Shaping a nanobody against a bacterial methyltransferase

An arginine on a beta strand sits at the heart of this site on a bacterial methyltransferase, with hydrophobic side chains beside it and aspartates on the neighbouring helices.

The target sequence is: MTKAEIILWSKLKGKQLNGLKFRRQYGINNYVVDFYCPELRLAIEVDGDVHSYNSRINYDKQRQRDIEALGIKVLRYTNNDVIKNLEGVLNDIITTTSHSPPSQGGDKRKGK

The starting binder is a 123-residue nanobody: QVQLQESGGGLVQAGGSLRLSCAASGRTFSSYYMGWFRQAPGKEREFVTAINGSGSFTNYADSVKGRFTISRDNAKNTAYLQMNSLKPEDTAVYYCAGSSGYYYYVPEFYDYWGQGTQVTVSS

Predicted structure:
Amino acid sequence: MTKAEIILWSKLKGKQLNGLKFRRQYGINNYVVDFYCPELRLAIEVDGDVHSYNSRINYDKQRQRDIEALGIKVLRYTNNDVIKNLEGVLNDIITTTSHSPPSQGGDKRKGK
Amino acid sequence: QVQLQESGGGLVQAGGSLRLSCAASGRTFSSYYMGWFRQAPGKEREFVTAINGSGSFTNYADSVKGRFTISRDNAKNTAYLQMNSLKPEDTAVYYCAGSSGYYYYVPEFYDYWGQGTQVTVSS
Repeated sequence: MTKAEIILWSKLKGKQLNGLKFRRQYGINNYVVDFYCPELRLAIEVDGDVHSYNSRINYDKQRQRDIEALGIKVLRYTNNDVIKNLEGVLNDIITTTSHSPPSQGGDKRKGK
Repeated sequence: QVQLQESGGGLVQAGGSLRLSCAASGRTFSSYYMGWFRQAPGKEREFVTAINGSGSFTNYADSVKGRFTISRDNAKNTAYLQMNSLKPEDTAVYYCAGSSGYYYYVPEFYDYWGQGTQVTVSS
């Protein structure tokens, strides 16, 4: 794992983020994503350098479409996003997974 | 099918401010990353800033950090670029773009583009 992936994992592991379970290096069909939350069907990728040849860009677009076609949401951040703005990344993850709760946010069924 | 239209460009003196708008039509605006790119004559199009669908995450090119602010109003299907402390180096055609998100700083990952608006900063 890269430095950025280690940093992000340190905040995702152990259900630290809103009680959600994340898995590392999770397989989705023929692809592996950096982190995955099964409950939310949410994949998270931490990206290195962005500059690439057109065929690599086309592969990355197809990969994302294939994953999204399975009903899995994809969030992607750069290494610098994680290293220099970890709180912003975590807030984005929380905000993206938020949905209109019942009028009482504390009333929930124990699914665990 | 999404259509994007920029507005708010113009001529301004160095140190001045402009606010660009990007009005979107078509599909649900809130599901798209919105980005601003710029292109000066004879140069390649470069990333300026982007904002995620909810508006909770933003990123800025180093050259504009602290001077430019991106925002969005999903009820109005509009993204904004507030440009403060403008410099002659900011002179360019500014394009807004929309994507379902991935490489938000790479123009090839944006599916929809506006026609551009000219920003000219005089010294």

Every structure and every effect on binding described here comes from computation, and none has been measured. Numbering runs sequentially along each chain and follows no antibody scheme.

Two binder loops make the starting interface. CDR3 covers the arginine, target Arg76, and its surroundings with four consecutive tyrosines, Tyr102 to Tyr105, and with Val106, Glu108 and Phe109. CDR2 lies against the stretch from target Tyr77 to Thr95. Each round is compared with the working design, meaning the best so far, and its substitutions are kept only if it improves on that design.

Round 1 makes F109D in CDR3, which appears detrimental to predicted binding. Binder Phe109 rests against target Asp60 and Lys61, whereas the variant cannot be placed with confidence. An aspartate might seem a good partner for the lysine, but it probably costs more by removing the ring's broad surface and bringing negative charge near Asp60.

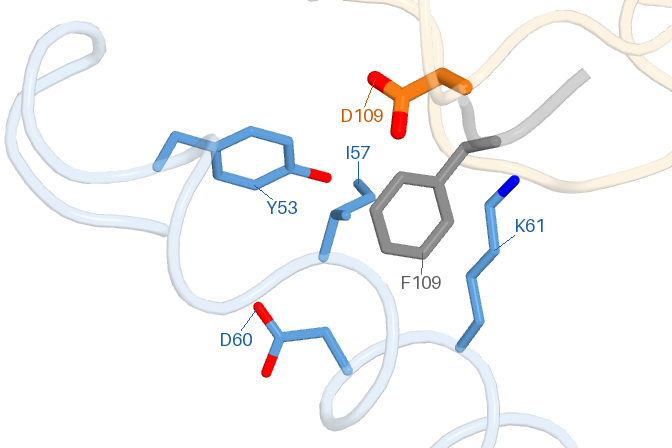
F109D is shown with the old side chain in gray, the new one in orange, and target Tyr53, Ile57, Asp60 and Lys61 in blue. Throughout, dashed lines are the polar contacts of just the one model drawn; a bond that most other predictions lack is treated as absent in the text.

Round 2 pairs N59S in CDR2 with Y102V in CDR3, and the computed outcome is positive for binding. Binder Ser59 keeps the hydrogen bond that asparagine makes to target Asp81. Binder Val102 gives up the tyrosine's contacts with target Gln64 and Arg76 and sits against Val74 and Leu75, while binder Tyr105 gains packing against target Asp47. A compact hydrophobic residue plausibly suits this part of the strand, though either substitution could supply the gain. Both enter the working design.

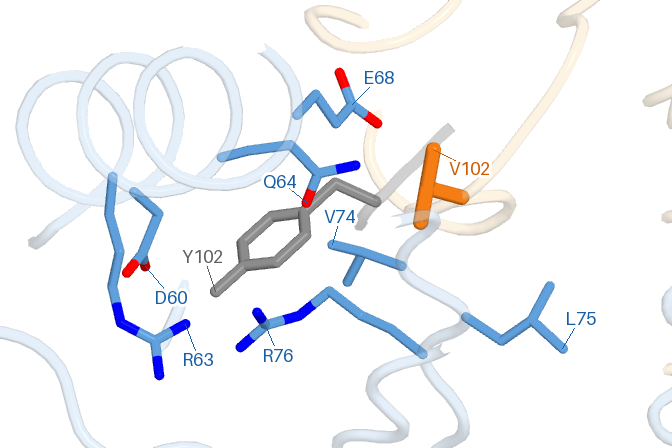
Y102V is shown near target Gln64, Val74, Leu75 and Arg76.

In round 3, after S59N and Y103R, the modelled interface is plausibly less stable. Binder Ser59 bonds to target Asp81, and binder Tyr103 lies against target Asp60 and Arg76, hydrogen bonding to the latter. The variant has no reliable pose. Repulsion between the new arginine and Arg76 is one possible cause.

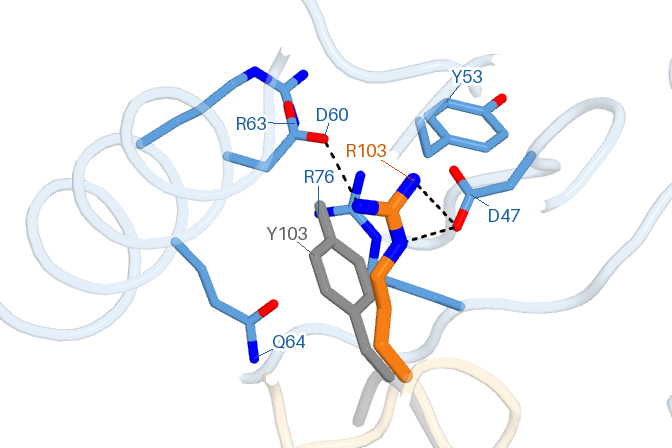
Y103R is shown among target Asp47, Asp60, Gln64 and Arg76.

If N52R and Y105K go ahead in round 4, the working design is expected to remain the better binder. Binder Asn52 in CDR2 hydrogen bonds to target Asp92, while binder Tyr105 bonds to target Asp47 and touches Val50 and Thr78. Both new residues could pair with aspartates, yet no convincing complex emerges. Opposite charge may be of little use when the side chain is too long for the space.

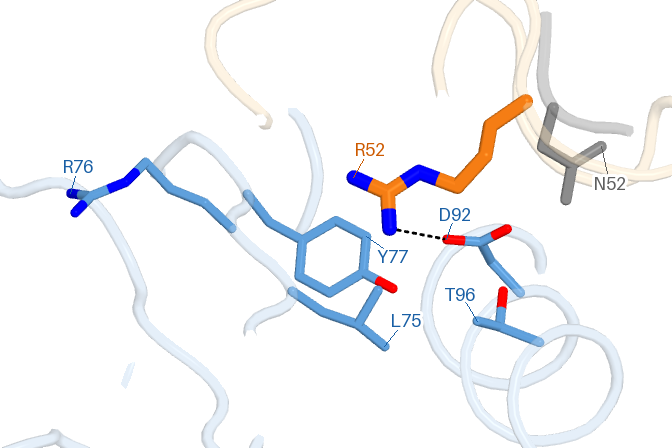
N52R is shown near target Tyr77, Asp92 and Thr96.

For the Y33T and Y104D variant of round 5, predicted binding strength shrinks sharply. Binder Tyr33 in CDR1 hydrogen bonds to target Asp92, and binder Tyr104 to target Asp81. The variant's placement is uncertain, but the shorter replacements probably cannot span those gaps, and Asp104 would face a like charge.

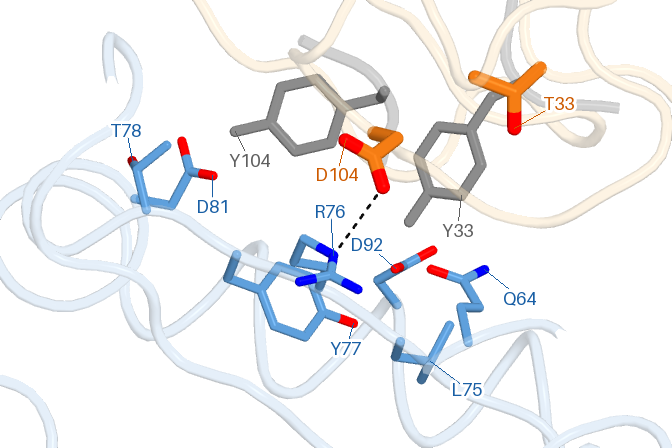
Y104D and Y33T are shown with target Arg76, Tyr77, Thr78, Asp81 and Asp92.

The round 6 variant, with Y103L and Y104M, is predicted to bind far less avidly than the working design. These binder tyrosines hydrogen bond to target Arg76 and Asp81 respectively, which leucine and methionine side chains cannot be expected to do. No dependable pose results, suggesting that hydrophobic bulk alone does not serve this pair of positions.

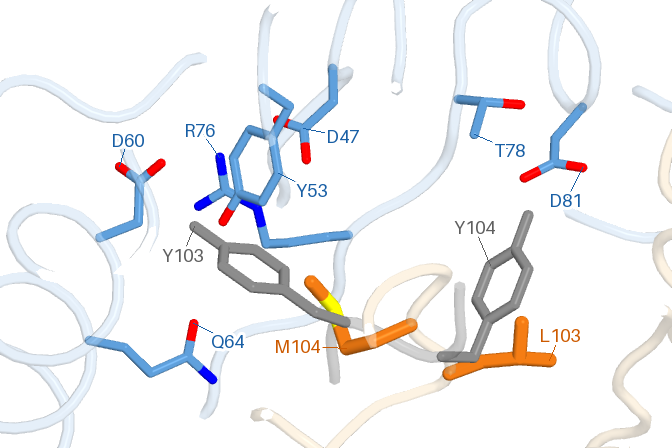
Y103L and Y104M are laid onto the earlier design's pose, near target Asp60, Arg76, Thr78 and Asp81.

Round 7 makes E108R in CDR3, which appears strongly detrimental to predicted binding. Binder Glu108 leans on target Ile57, and with arginine there the binder finds no settled position. That contact alone does not explain so large a loss, although reversing the charge near target Lys61 could introduce repulsion.

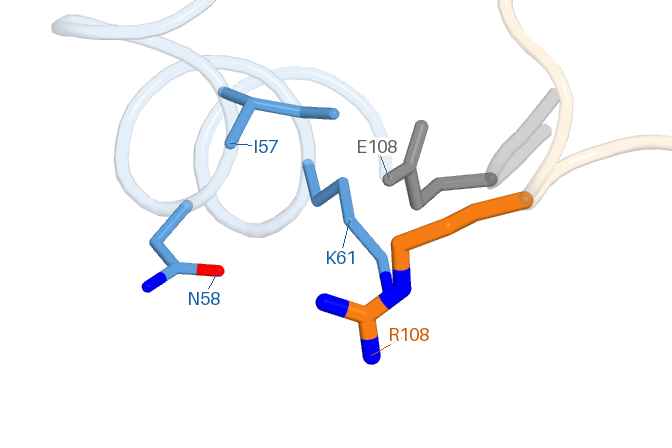
E108R is shown beside target Ile57, Asn58 and Lys61.

Round 8 tries F57E in CDR2, and the computed outcome is strongly negative for binding. Binder Phe57 nestles among target Tyr77, Asp81, Gly88, Val89 and Asp92, where the glycine's lack of a side chain leaves room for a ring. The variant yields no trustworthy pose. Glutamate would presumably leave the hydrophobic surface poorly covered while placing a negative charge between aspartates.

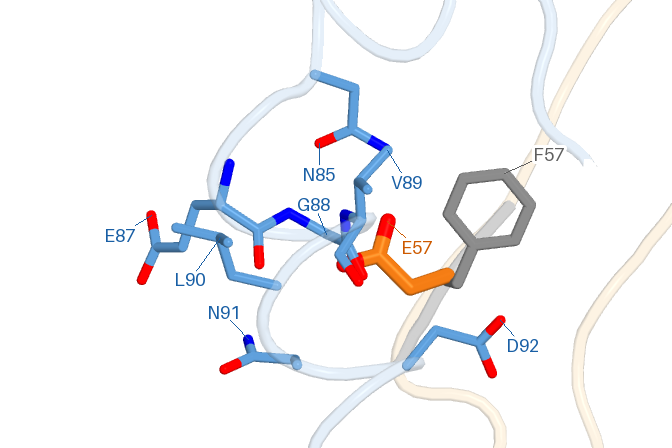
F57E is laid onto the earlier design's pose, near target Asn85, Gly88, Val89 and Asp92.

In round 9, after Y103L and Y105I, the modelled interface is plausibly less stable. Binder Tyr103 hydrogen bonds to target Arg76 and binder Tyr105 to target Asp47, and the variant's contacts cannot be established. Both replacements lack a ring and a polar tip, but the pairing hides which position matters more.

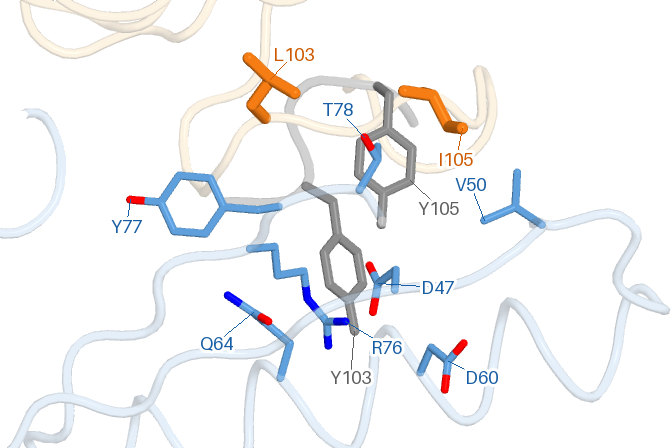
Y105I and Y103L are shown with target Asp47, Val50, Asp60, Arg76 and Thr78.

If S54G and S59N go ahead in round 10, the working design is expected to be much the better binder. In CDR2, Ser54 only grazes target Thr95, and Ser59 bonds to target Asp81. The variant has no clear pose. The contacts do not account for this, since asparagine makes the same bond in the starting design, though glycine may loosen the loop.

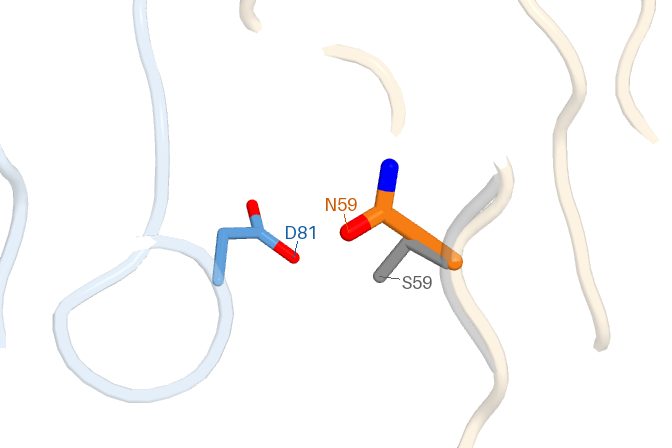
S59N is laid onto the earlier design's pose beside target Asp81.

For the Y33H and Y104N variant of round 11, predicted binding strength shrinks. Binder His33 loses the bond to target Asp92 and finds no steady partner. Binder Asn104 leaves target Asp81 to bond with Gln64 and touch Arg76. The whole pose shifts: binder Phe109 reaches target Arg76, but binder Tyr103 parts from target Asp60, and the backbone hydrogen bond from binder Thr58 to target Asn85 disappears. One or both of the replaced tyrosines may hold the binder in register.

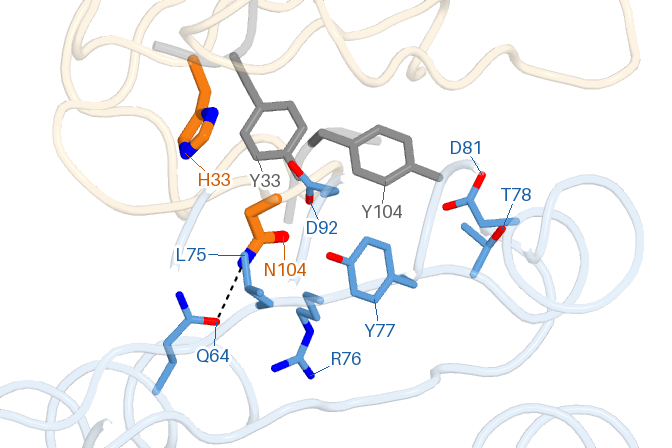
Y104N and Y33H are shown with target Gln64, Arg76, Asp81 and Asp92.

The round 12 variant, with S56V and S59N, is predicted to bind less avidly than the working design. Binder Ser56 in CDR2 lightly brushes target Gly88, Asn91, Asp92 and Thr95, and binder Ser59 bonds to target Asp81. The variant's position is unresolved. Valine may suit this largely polar helix face poorly, but its effect cannot be separated from that of S59N.

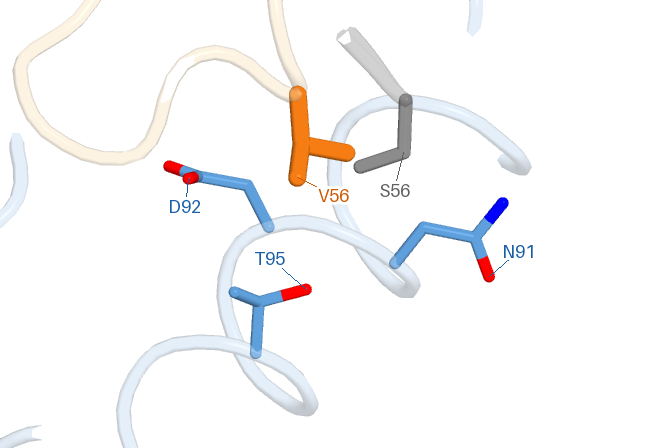
S56V is shown beside target Asn91, Asp92 and Thr95.

Round 13 combines S100R and Y105N in CDR3, and the pair appears beneficial to predicted binding. Binder position 100 has no consistent target contact as either serine or arginine. Binder Asn105 still touches target Thr78 but gives up Asp47 and Val50. Elsewhere, binder Ser56 now bonds to target Asp92 and meets Thr95, and binder Asp62 forms a salt bridge with target Lys84. Against that, binder Tyr33 loses its bond to target Asp92, and binder Val102 its contact with target Leu75. The local contacts do not explain the gain, which may reflect a resettling of the wider interface. Both substitutions are kept.

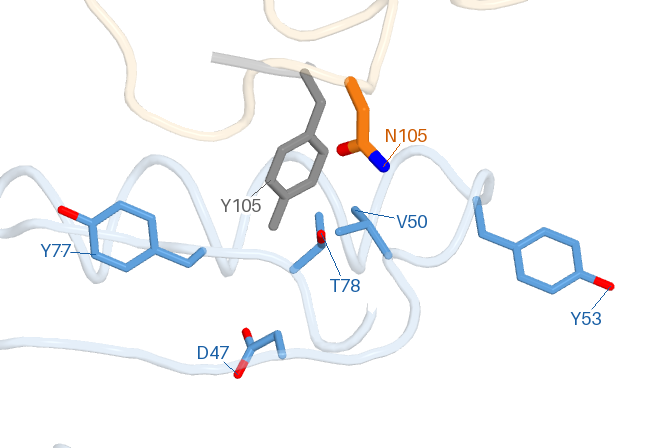
Y105N is shown among target Asp47, Val50, Tyr53 and Thr78.

Round 14 tries V102Q with Y104R, and the computed outcome is strongly negative for binding. In the working design, binder Val102 now touches target Arg76. Binder Tyr104 lies along target Tyr77, Thr78 and Asp81, hydrogen bonding to Asp81 and the Thr78 backbone. The variant cannot be reliably positioned. Arginine could complement Asp81 but probably cannot copy the ring's fit, and glutamine removes a hydrophobic side chain from beside the strand.

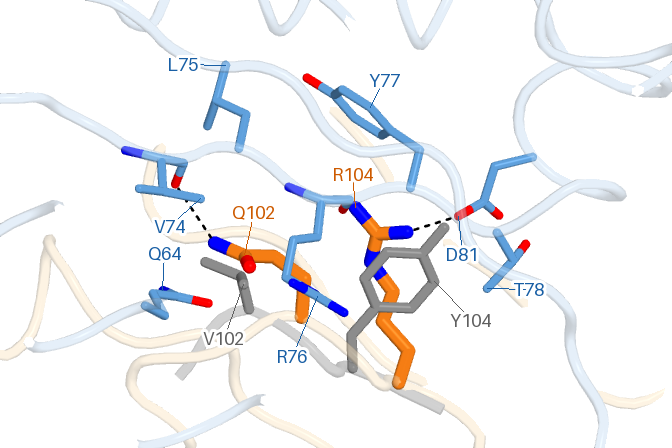
Y104R and V102Q are shown with target Val74, Arg76, Tyr77, Thr78 and Asp81.

In round 15, after S56E and Y104D, the modelled interface is plausibly far less stable. Binder Ser56 bonds to target Asp92 and binder Tyr104 to target Asp81, and no credible pose survives their replacement. Each substitution swaps a hydrogen bond donor for a carboxylate facing an aspartate, so repulsion is a likely cause.

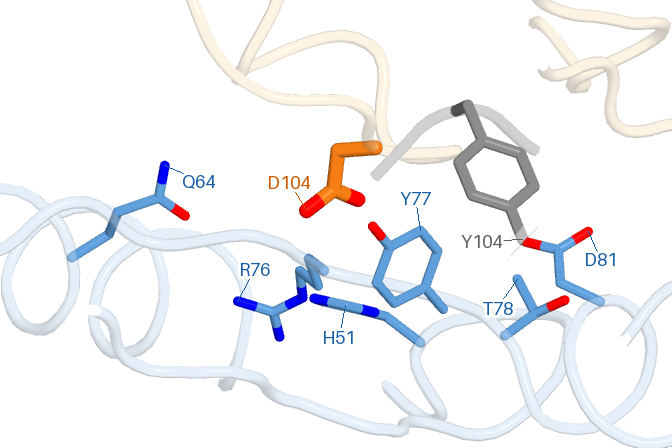
Y104D is shown near target Arg76, Tyr77, Thr78 and Asp81.

If S59N and V106T go ahead in round 16, the working design is expected to stay the better binder by a wide margin. Binder Ser59 bonds to target Asp81, and binder Val106 sits against target Val50, while the variant's arrangement is uncertain. Threonine has nearly the shape of valine, so any cost at that position may come from putting a hydroxyl into a hydrophobic contact. S59N may contribute too.

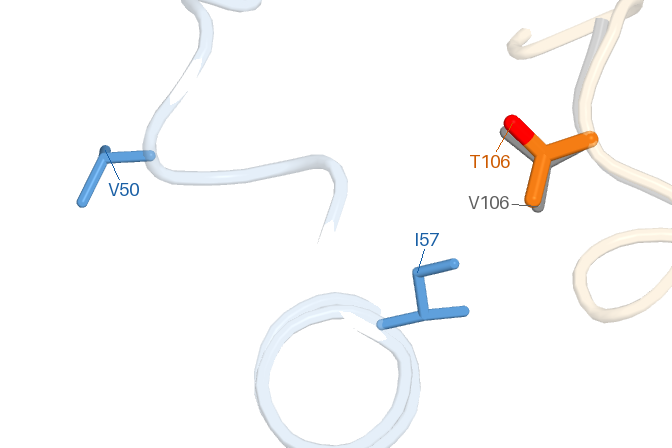
V106T is shown beside target Val50 and Ile57.

For the S56N variant of round 17, predicted binding strength grows. Binder Ser56 bonds to target Asp92 and touches Thr95. Binder Asn56 instead lies against target Asn91, makes a backbone hydrogen bond to it, and also bonds to Thr95. Binder Tyr33 regains its bond to target Asp92, and both it and binder Asn52 now press against that aspartate, although the salt bridge to target Lys84 is lost. The longer, neutral amide seems to fit this polar helix face well, and it is kept.

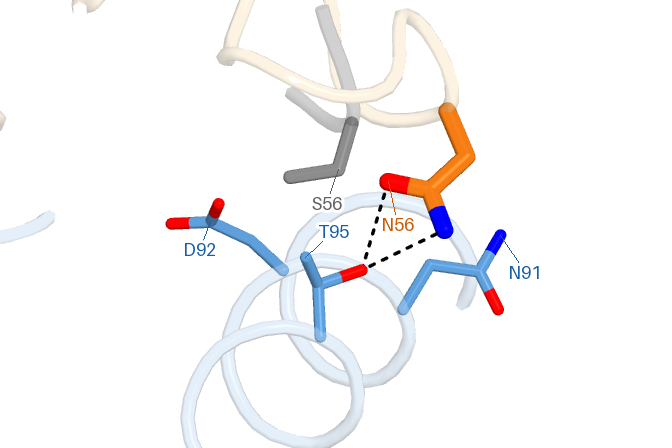
S56N is shown beside target Asn91, Asp92 and Thr95.

The best design overall carries S56N, N59S, S100R, Y102V and Y105N. It is predicted to bind far better than the starting design, and its interface is modelled with confidence.

Its sequence is: QVQLQESGGGLVQAGGSLRLSCAASGRTFSSYYMGWFRQAPGKEREFVTAINGSGNFTSYADSVKGRFTISRDNAKNTAYLQMNSLKPEDTAVYYCAGSRGVYYNVPEFYDYWGQGTQVTVSS

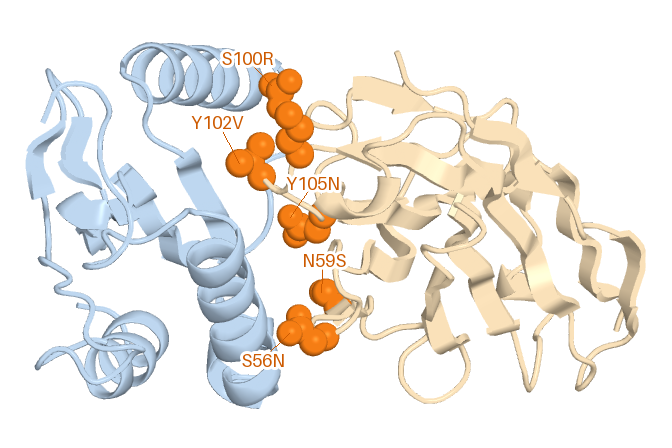
The whole final complex is shown with the target in pale blue, the binder in pale orange, and side chains that differ from the start as orange spheres.

The predictions favor a binder that covers this target with aromatic rings and meets its aspartates with neutral hydrogen bond donors. The clearest evidence comes from single substitutions. These support binder Phe57 against target Tyr77, Gly88 and Val89, binder Phe109 against target Asp60 and Lys61, binder Glu108 over arginine near target Ile57 and Lys61, and binder Asn56 beside target Asn91 and Thr95.

Paired substitutions give less direct support for binder Tyr103 on target Arg76, binder Tyr104 at target Thr78 and Asp81, and binder Tyr33 and Asn52 around target Asp92. They also lean toward compact valines at binder positions 102 and 106, and serine at 59, although asparagine is never restored there alone. Binder position 105 can do without its ring, at least as asparagine alongside Arg100.

The predictions disfavor acidic side chains facing the target's aspartates, aliphatic replacements for the central CDR3 tyrosines, and long basic residues at established contacts, even where an opposite charge lies nearby.